# Redesigning a minibinder for nucleoredoxin like 2

Target, nucleoredoxin like 2: MVDLFSGRILVNLEGGFVDPEQALENKIVGLYFSAAWCSLCRDFTPTLCDFYSELVDVATHPAPFQIVFISSDRSRDEMTSFMYKMHPGWLALPFHDPLKQ

Starting binder: MSDDERDLEDKARRIAAELEELAEELFEILEDDDEEGREERIEAILEKNARLWARLIRLLREEREED

Predicted starting complex, target first:
């Protein structure tokens, strides 16, 4: 899992850069492929947020669990707007591009 | 640690492995120069990803509801 992010950087909700090796160390990593243009994704995202909170925020023994959002949104603004509807503790791959999606 | 907690962890790890396999599939689509049907393939991946997550959530919530 961490090898997928080797040589890359993650971002948090505020756009801050996060080192995947430190952030994902000893964690179960769930990949959430999503985009604001996908209606199923928009409908599902709140459910995943609630589940993550049950495991990480509420549990007496929080699960060592982290979600990484991998966006297929077509612009940085769409990705950023969608991330505000996600759990604030999630991380994401940066919107790559100056050339293409 | 109860057997239920260990079983839950095993199920979660199996779904995480499926999500990793799906990630590899998506990255190959994004790197492929063949763009015919690419948006439809991406949307299918997003929906499959959501369905895998829904399966995980249902299994874990179902187990928590049983005494």
């Amino acid at each position: 899992m961490v090898d997928l992010f080797s040589g890359r950087i993650l971002v948090n909700l505020e756009g801050g850069f996060v080192d995947p090796e430190q952030a994902l160390e000893n964690k179960i990593v769930g990949l959430y492929f999503s985009a604001a243009w996908c209606s199923l994704c928009r409908d599902f995202t709140p459910t995943l947020c609630d589940f993550y909170s049950e495991l990480v925020d509420v549990a007496t023994h929080p699960a060592p669990f982290q979600i990484v959002f991998i966006s297929s949104d077509r612009s940085r603004d769409e990705m950023t707007s969608f991330m505000y509807k996600m759990h604030p503790g999630w991380l994401a791959l940066p919107f790559h591009d100056p050339l293409k999606q | 640690m109860s057997d239920d907690e260990r079983d839950l962890e095993d199920k979660a790890r199996r779904i995480a492995a499926e999500l990793e396999e799906l990630a590899e599939e998506l990255f190959e689509i994004l790197e492929d120069d063949d763009e015919e049907g690419r948006e439809e393939r991406i949307e299918a991946i997003l929906e499959k990803n959501a369905r895998l997550w829904a399966r995980l959530i249902r299994l874990l919530r179902e187990e928590r509801e049983e005494d």

Every structure and binding effect described here is a computational prediction, not a measurement.

## Step 1: R61K/R64Y

The starting binder is the first reference. Its R61 and R64, on helix 2, both form salt bridges with target E54. The interaction between the target and the R61K/R64Y variant is predicted to be essentially unaffected, so the reference stays.

K61 only grazes target F51 and E54, and Y64 finds no lasting partner. Both bridges go at no evident cost, perhaps because water competes well for charged groups at the edge of an interface.

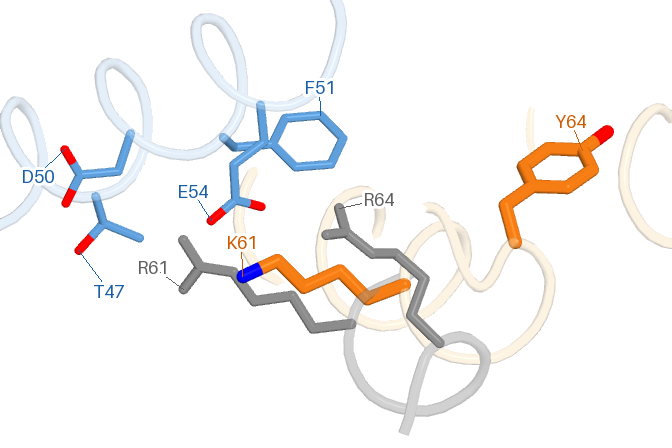
R61K/R64Y near target F51 and E54, with old side chains in gray, new ones in orange and target residues in blue. Only one of the repeated predictions is pictured each time, with dashes for its possible hydrogen bonds; the description keeps to bonds found in a majority of the models.

## Step 2: E20W/W53Y

Binder E20, on helix 1, touches target M1. Binder W53, on helix 2, lies against target G30, L31, F44, L48, F65 and I67 and hydrogen-bonds to the L31 backbone. Following E20W/W53Y, the modelled complex is about equally stable, and neither substitution is kept.

W20 extends to target L4 and L31. Y53 preserves the hydrogen bond and trades target F65 and I67 for Y32. Tyrosine seems an adequate stand-in, although W20 could be masking a loss.

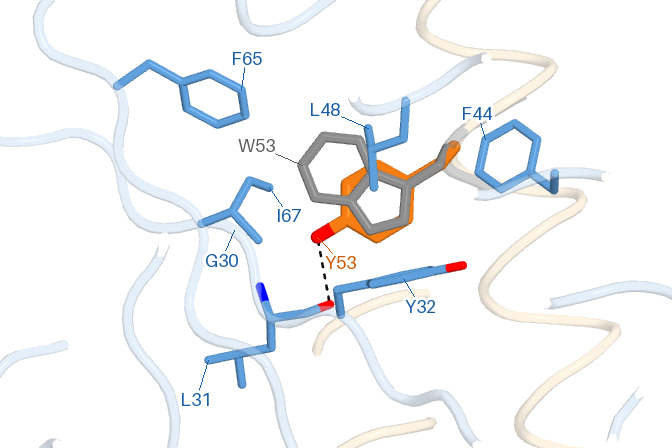
W53Y among target G30, L31, Y32, F44, L48, F65 and I67.

## Step 3: A16V/I57H

Binder A16, on helix 1, brushes target I28 and V29, while I57, on helix 2, rests against target F44, T47, L48 and F51. With A16V/I57H, the design is predicted to rank below the reference as a binder and is dropped.

V16 stays as peripheral as alanine. H57 retains only target F51, which binder W53 now also touches. The likelier culprit is the polar imidazole, which covers this largely hydrophobic helix face less well than isoleucine.

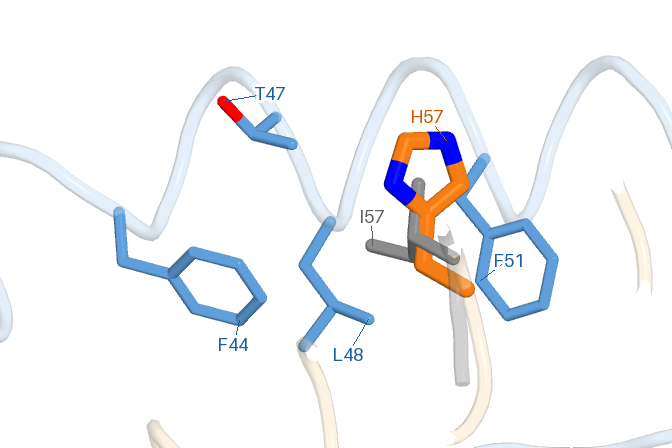
I57H beside target F44, T47, L48 and F51.

## Step 4: A23L/L46V

Binder A23, on helix 1, meets target F33. Binder L46, on helix 2, sits among target F33, S34, W37, C38 and C41. The computed verdict on A23L/L46V is a probable impairment, so the reference is unchanged.

L23 adds target L4, L31 and I70, but the shorter V46 no longer reaches C41, and binder A50 loses target F44. Binder L22, I45 and W53 gain contacts, to no net benefit. Leucine may crowd position 23, or valine may underfill position 46.

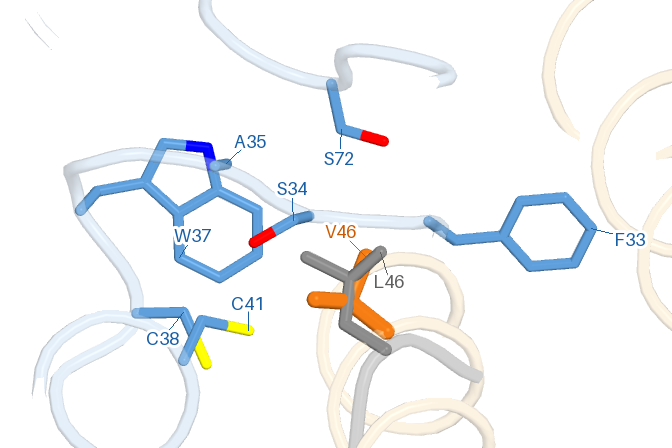
L46V with target F33, S34, W37, C38 and C41.

## Step 5: A54G/R64A

On binder helix 2, A54 touches target F44 and R64 pairs with target E54. Per the model, A54G/R64A probably does not alter affinity for the target, and it is not carried forward.

G54 keeps only a faint contact with F44, A64 has no consistent one, and binder L22 picks up target F33. As in step 1, the R64 salt bridge looks dispensable.

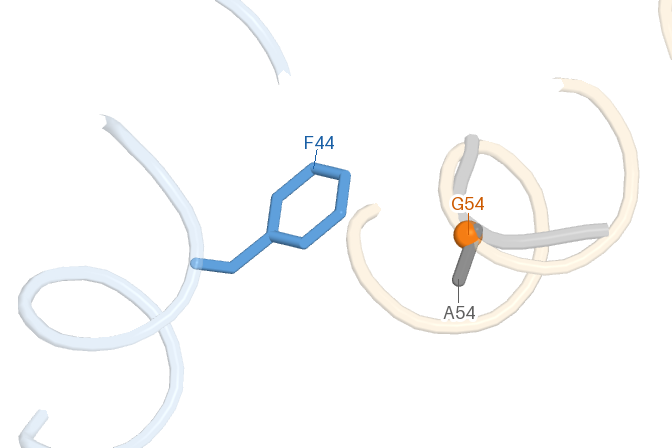
A54G next to target F44.

## Step 6: L26H/L46H

Binder L26, on helix 1, leans on target F33, and L46 occupies the site formed by target F33, S34, W37, C38 and C41. The predicted effect of L26H/L46H on affinity is beneficial, and this variant becomes the reference.

H26 keeps F33 and adds a hydrogen bond to target S72. H46 retains all of leucine's partners, including the C41 that valine missed. Binder L22 and I45 gain target F33 and binder L56 gains F65, while binder I57 loses F44 and L48. Histidine plausibly suits this mix of aromatic and polar residues because its flat ring can both pack and hydrogen-bond, though the step does not separate the two substitutions.

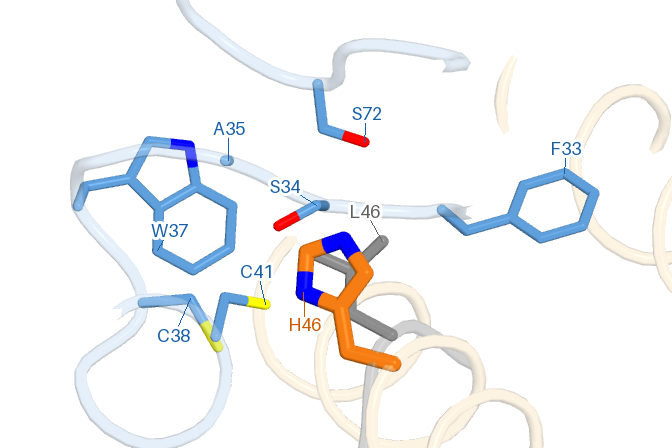
L46H amid target F33, S34, W37, C38, C41 and S72.

## Step 7: F27S/W53L

Binder F27, on helix 1, contacts target L4, I70 and L99. Binder W53 spans target G30, L31, F44, L48 and I67 and bonds to the L31 backbone. The interaction between the target and the F27S/W53L variant is expected to be largely unaffected, so the reference stands.

S27 hydrogen-bonds to the target L99 backbone. L53 touches target G30, Y32 and F44 but cannot make the bond to L31. Binder L19, E20 and E39 gain contacts as R13 and L60 lose some. This resettling may compensate for the removal of both aromatic side chains.

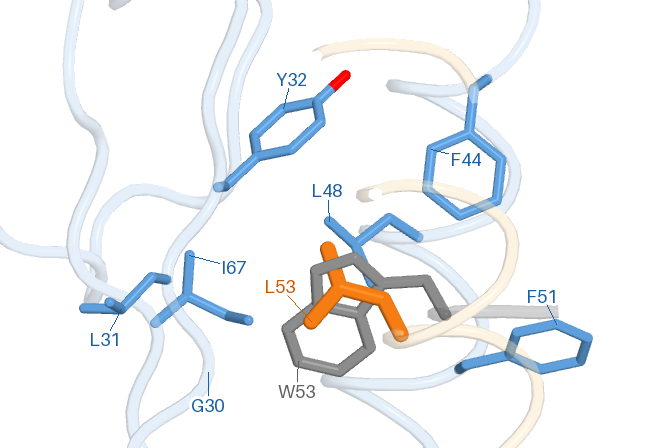
W53L near target G30, L31, Y32, F44 and L48.

## Step 8: H26L/E43L

Binder H26 touches target F33 and hydrogen-bonds to S72, while E43, on helix 2, lies against target W37. Following H26L/E43L, the complex is predicted to be less stable, and the pair is discarded.

L26 still meets F33 but has no polar group for S72, and L43 only skims target W37 and C38. The result fits a useful role for the H26 hydrogen bond, although the weakened W37 contact could also be responsible.

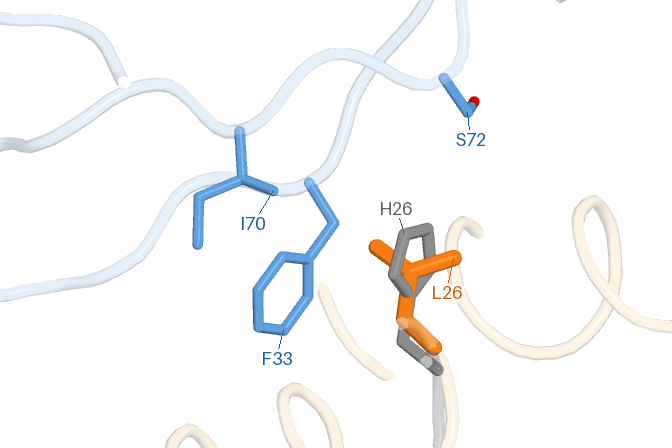
H26L with target F33, I70 and S72.

## Step 9: H26P/I45F

Binder H26 and I45, one on each helix, both contact target F33, and H26 also bonds to S72. With H26P/I45F, the design likely ranks far below the reference as a binder in the model, and it is set aside.

P26 keeps F33 without the hydrogen bond, and F45 hardly reaches it. The binder shifts on the target: its L22 and A23 leave F33, its H46 leaves S34, and its E5 and L8 meet target H61 and L55, respectively. Proline lacks the amide hydrogen that a helix needs and probably distorts helix 1, though the bulk of F45 may contribute.

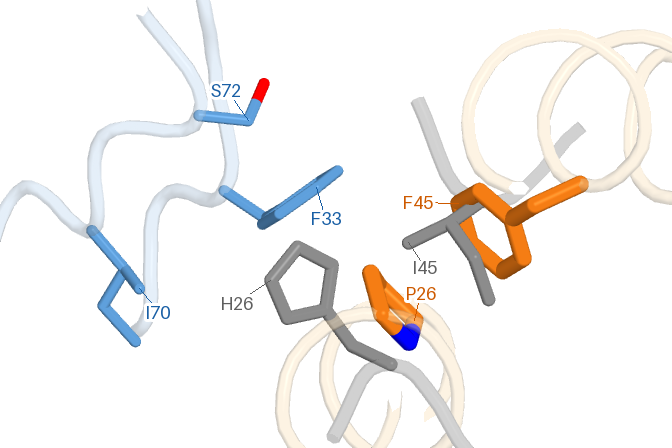
H26P/I45F around target F33, I70 and S72.

## Step 10: L30A/R64Y

Binder L30, on helix 1, touches target K100, and R64 forms its salt bridge with target E54. L30A/R64Y is a probable wash in the calculation, leaving the reference in place.

A30 and Y64 make only glancing contact with target K100 and H61, respectively. Neither original contact appears to contribute much.

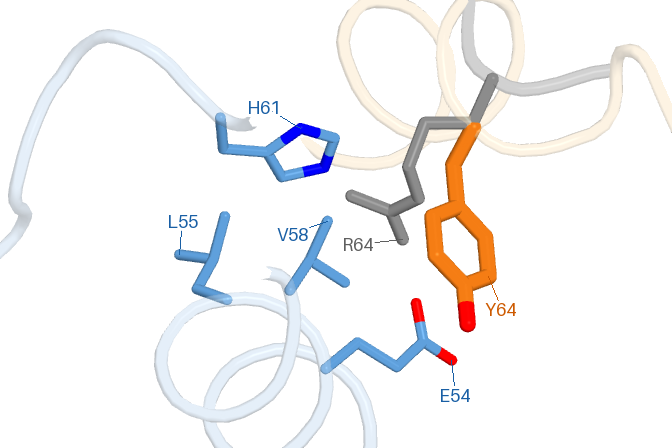
R64Y near target E54, L55, V58 and H61.

## Step 11: E47P/W53Y

Binder E47, in the middle of helix 2, touches target L40, and W53 holds its site around target L31 and F44. Per the model, E47P/W53Y probably lowers affinity for the target sharply, so it is not retained.

P47 still meets L40, and Y53 keeps tryptophan's contacts and adds target Y32. Binder I57 regains target F44, but on helix 1, R13, L22 and F27 lose target I28, F33 and I70, respectively. Since Y53 was tolerated in step 2, proline disrupting the main binding helix is the likelier cause.

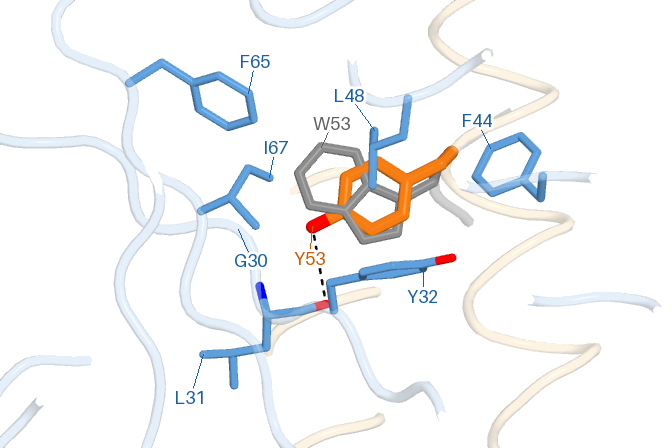
W53Y with target G30, L31, Y32, F44, L48 and I67.

## Step 12: L19F/W53N

Binder L19, on helix 1, touches target G30. Binder W53 covers target G30, L31, F44, L48 and I67 and bonds to the L31 backbone. The computed effect of L19F/W53N on affinity is beneficial, making this variant the reference.

F19 spreads over target M1, G30 and L31. The much smaller N53 keeps the backbone hydrogen bond along with F44 and L48. Binder E20 gains a bond to the target M1 backbone, and binder E39 and I42 reach W37 and S72, respectively, while R13, L22 and L60 lose contacts. The substitutions may be complementary, with asparagine satisfying the strand's backbone and phenylalanine covering surface that tryptophan vacates. Neither is tested alone.

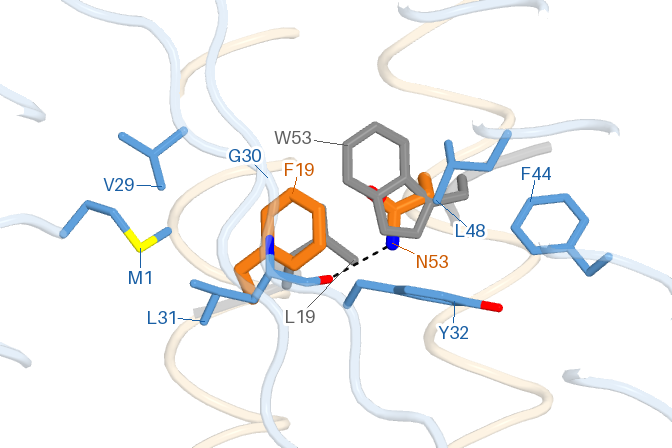
L19F/W53N against target M1, G30, L31, F44 and L48.

## Step 13: I45T/A50W

On binder helix 2, I45 contacts target F33 and A50 contacts target F44. The interaction between the target and the I45T/A50W variant is predicted to suffer, and the reference is kept.

T45 loses hold of F33, W50 gains no partner beyond F44 despite its size, and binder I42 leaves target S72. Lost hydrophobic cover on F33, crowding at position 50, or both could explain the decline.

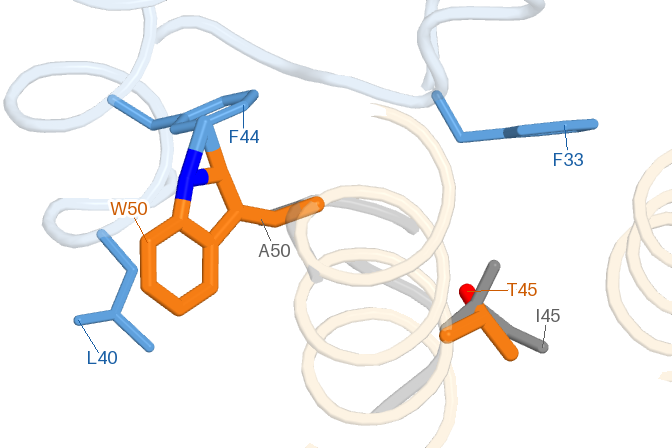
I45T/A50W beside target F33, L40 and F44.

## Step 14: E39K/R64N

Binder E39, on helix 2, touches target W37 and forms a salt bridge with R74. In this reference, binder R64 rests on target H61 and A63 and bonds to the H61 backbone. Following E39K/R64N, the modelled complex is about as stable as before, so the pair is not adopted.

K39 keeps W37 but loses the bridge, and N64 only brushes target L55, A59 and H61. Even a charge reversal is tolerated, suggesting that these polar contacts matter little.

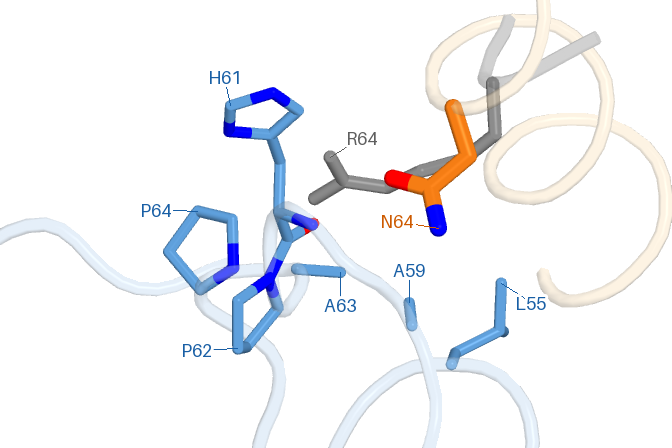
R64N near target L55, A59, H61 and A63.

## Step 15: E20D/R61K

Binder E20 hydrogen-bonds to the target M1 backbone, while binder R61 lies along target F51 and pairs with E54. With E20D/R61K, the design is expected to rank alongside the reference as a binder and does not replace it.

D20 preserves the hydrogen bond, and K61 preserves the salt bridge while giving up F51. Both substitutions conserve charge, which probably explains the lack of change.

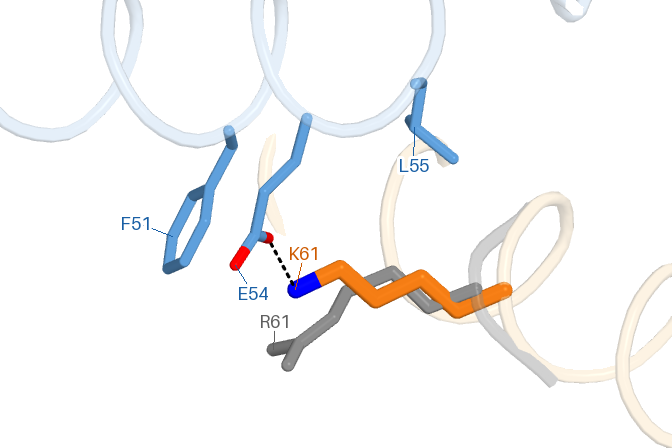
R61K with target F51, E54 and L55.

## Step 16: L22P/I57M

Binder L22, within helix 1, only grazes target F33, whereas I57 now sits against target F51, L55 and F65. The prediction for L22P/I57M is a probable impairment, and a large one, so the reference stays.

P22 makes no lasting target contact. M57 adds target L48, Y52 and I67, and binder A12 reaches I28. These added contacts do not explain the loss. Helix distortion by proline plausibly does, which leaves methionine's own effect unknown.

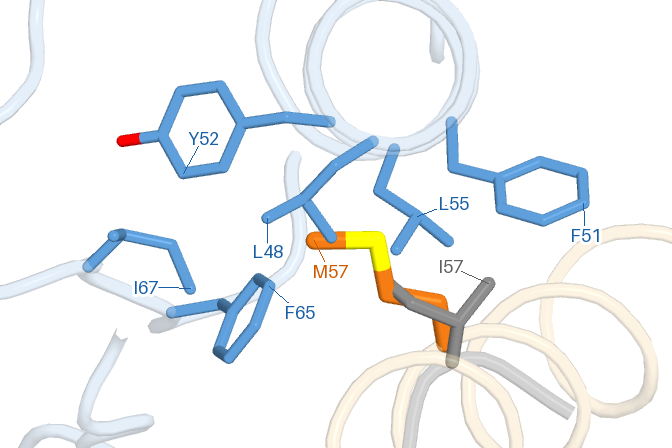
I57M among target L48, F51, Y52, L55, F65 and I67.

## Step 17: L30M/R61F

Binder L30 is now only marginally in contact with target K100, and binder R61 touches target F51 and pairs with E54. Per the model, L30M/R61F probably boosts affinity for the target, and the variant becomes the reference.

M30 reaches target S72. F61 gives up the salt bridge and lies against target F51, E54 and L55. An aromatic ring may suit this mostly hydrophobic helix face better than arginine or lysine, although M30 could share the credit.

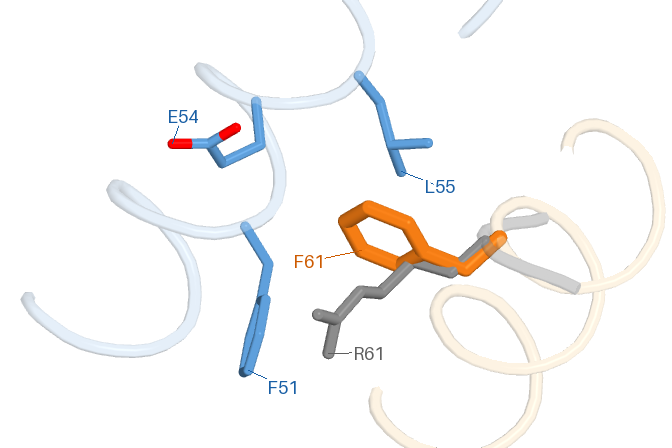
R61F against target F51, E54 and L55.

## The final design

The best design overall carries L19F/L26H/L30M/L46H/W53N/R61F, from steps 6, 12 and 17. It is predicted to bind far better than the starting binder, and its interface is modelled with confidence.

Final binder: MSDDERDLEDKARRIAAEFEELAEEHFEIMEDDDEEGREERIEAIHEKNARLNARLIRLLFEEREED

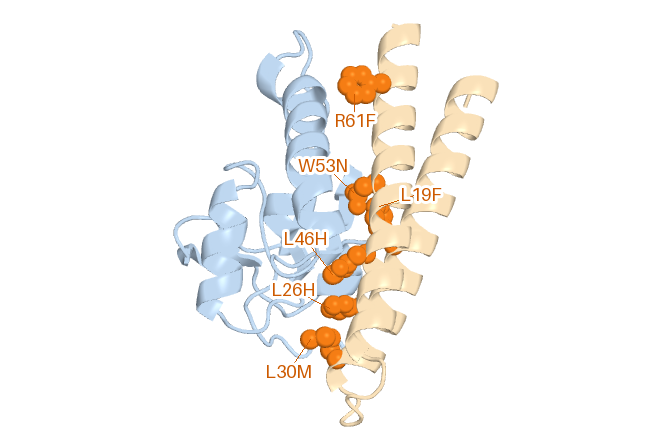
The whole final complex, with the target in pale blue, the binder in pale orange and side chains that differ from the start as orange spheres.

## What this target wants from a binder

The predictions favor hydrophobic cover combined with well-placed hydrogen bonds, though paired substitutions make each single-position preference an inference.

Around target F33, they favor binder histidines at 26 and 46, with isoleucine at 45, alanine at 23 and methionine at 30. Target S72 offers a hydrogen bond, made by H26 in step 6 and by H46 in the final model. Binder I42, E43 and H46 cover target W37.

Along the target strand from G30 to F33, the favored arrangement has binder N49 and N53 hydrogen-bonding to the backbone, with an aromatic F19 alongside. N49 is never varied, and position 53 does not appear to need bulk. Binder A50 provides a small side chain against target F44.

The target surface formed by L48, F51, L55 and F65 is best met by nonpolar side chains, here binder L56, I57, L60 and F61. Salt bridges to target E54 and R74 appear optional, and binder position 64 tolerates varied residues.

Above all, the predictions argue against proline within either helix, since it accompanies every large loss, at binder positions 22, 26 and 47. More tentatively, they disfavor polar residues at 45 and 57, valine at 46, and added bulk at 23 and 50.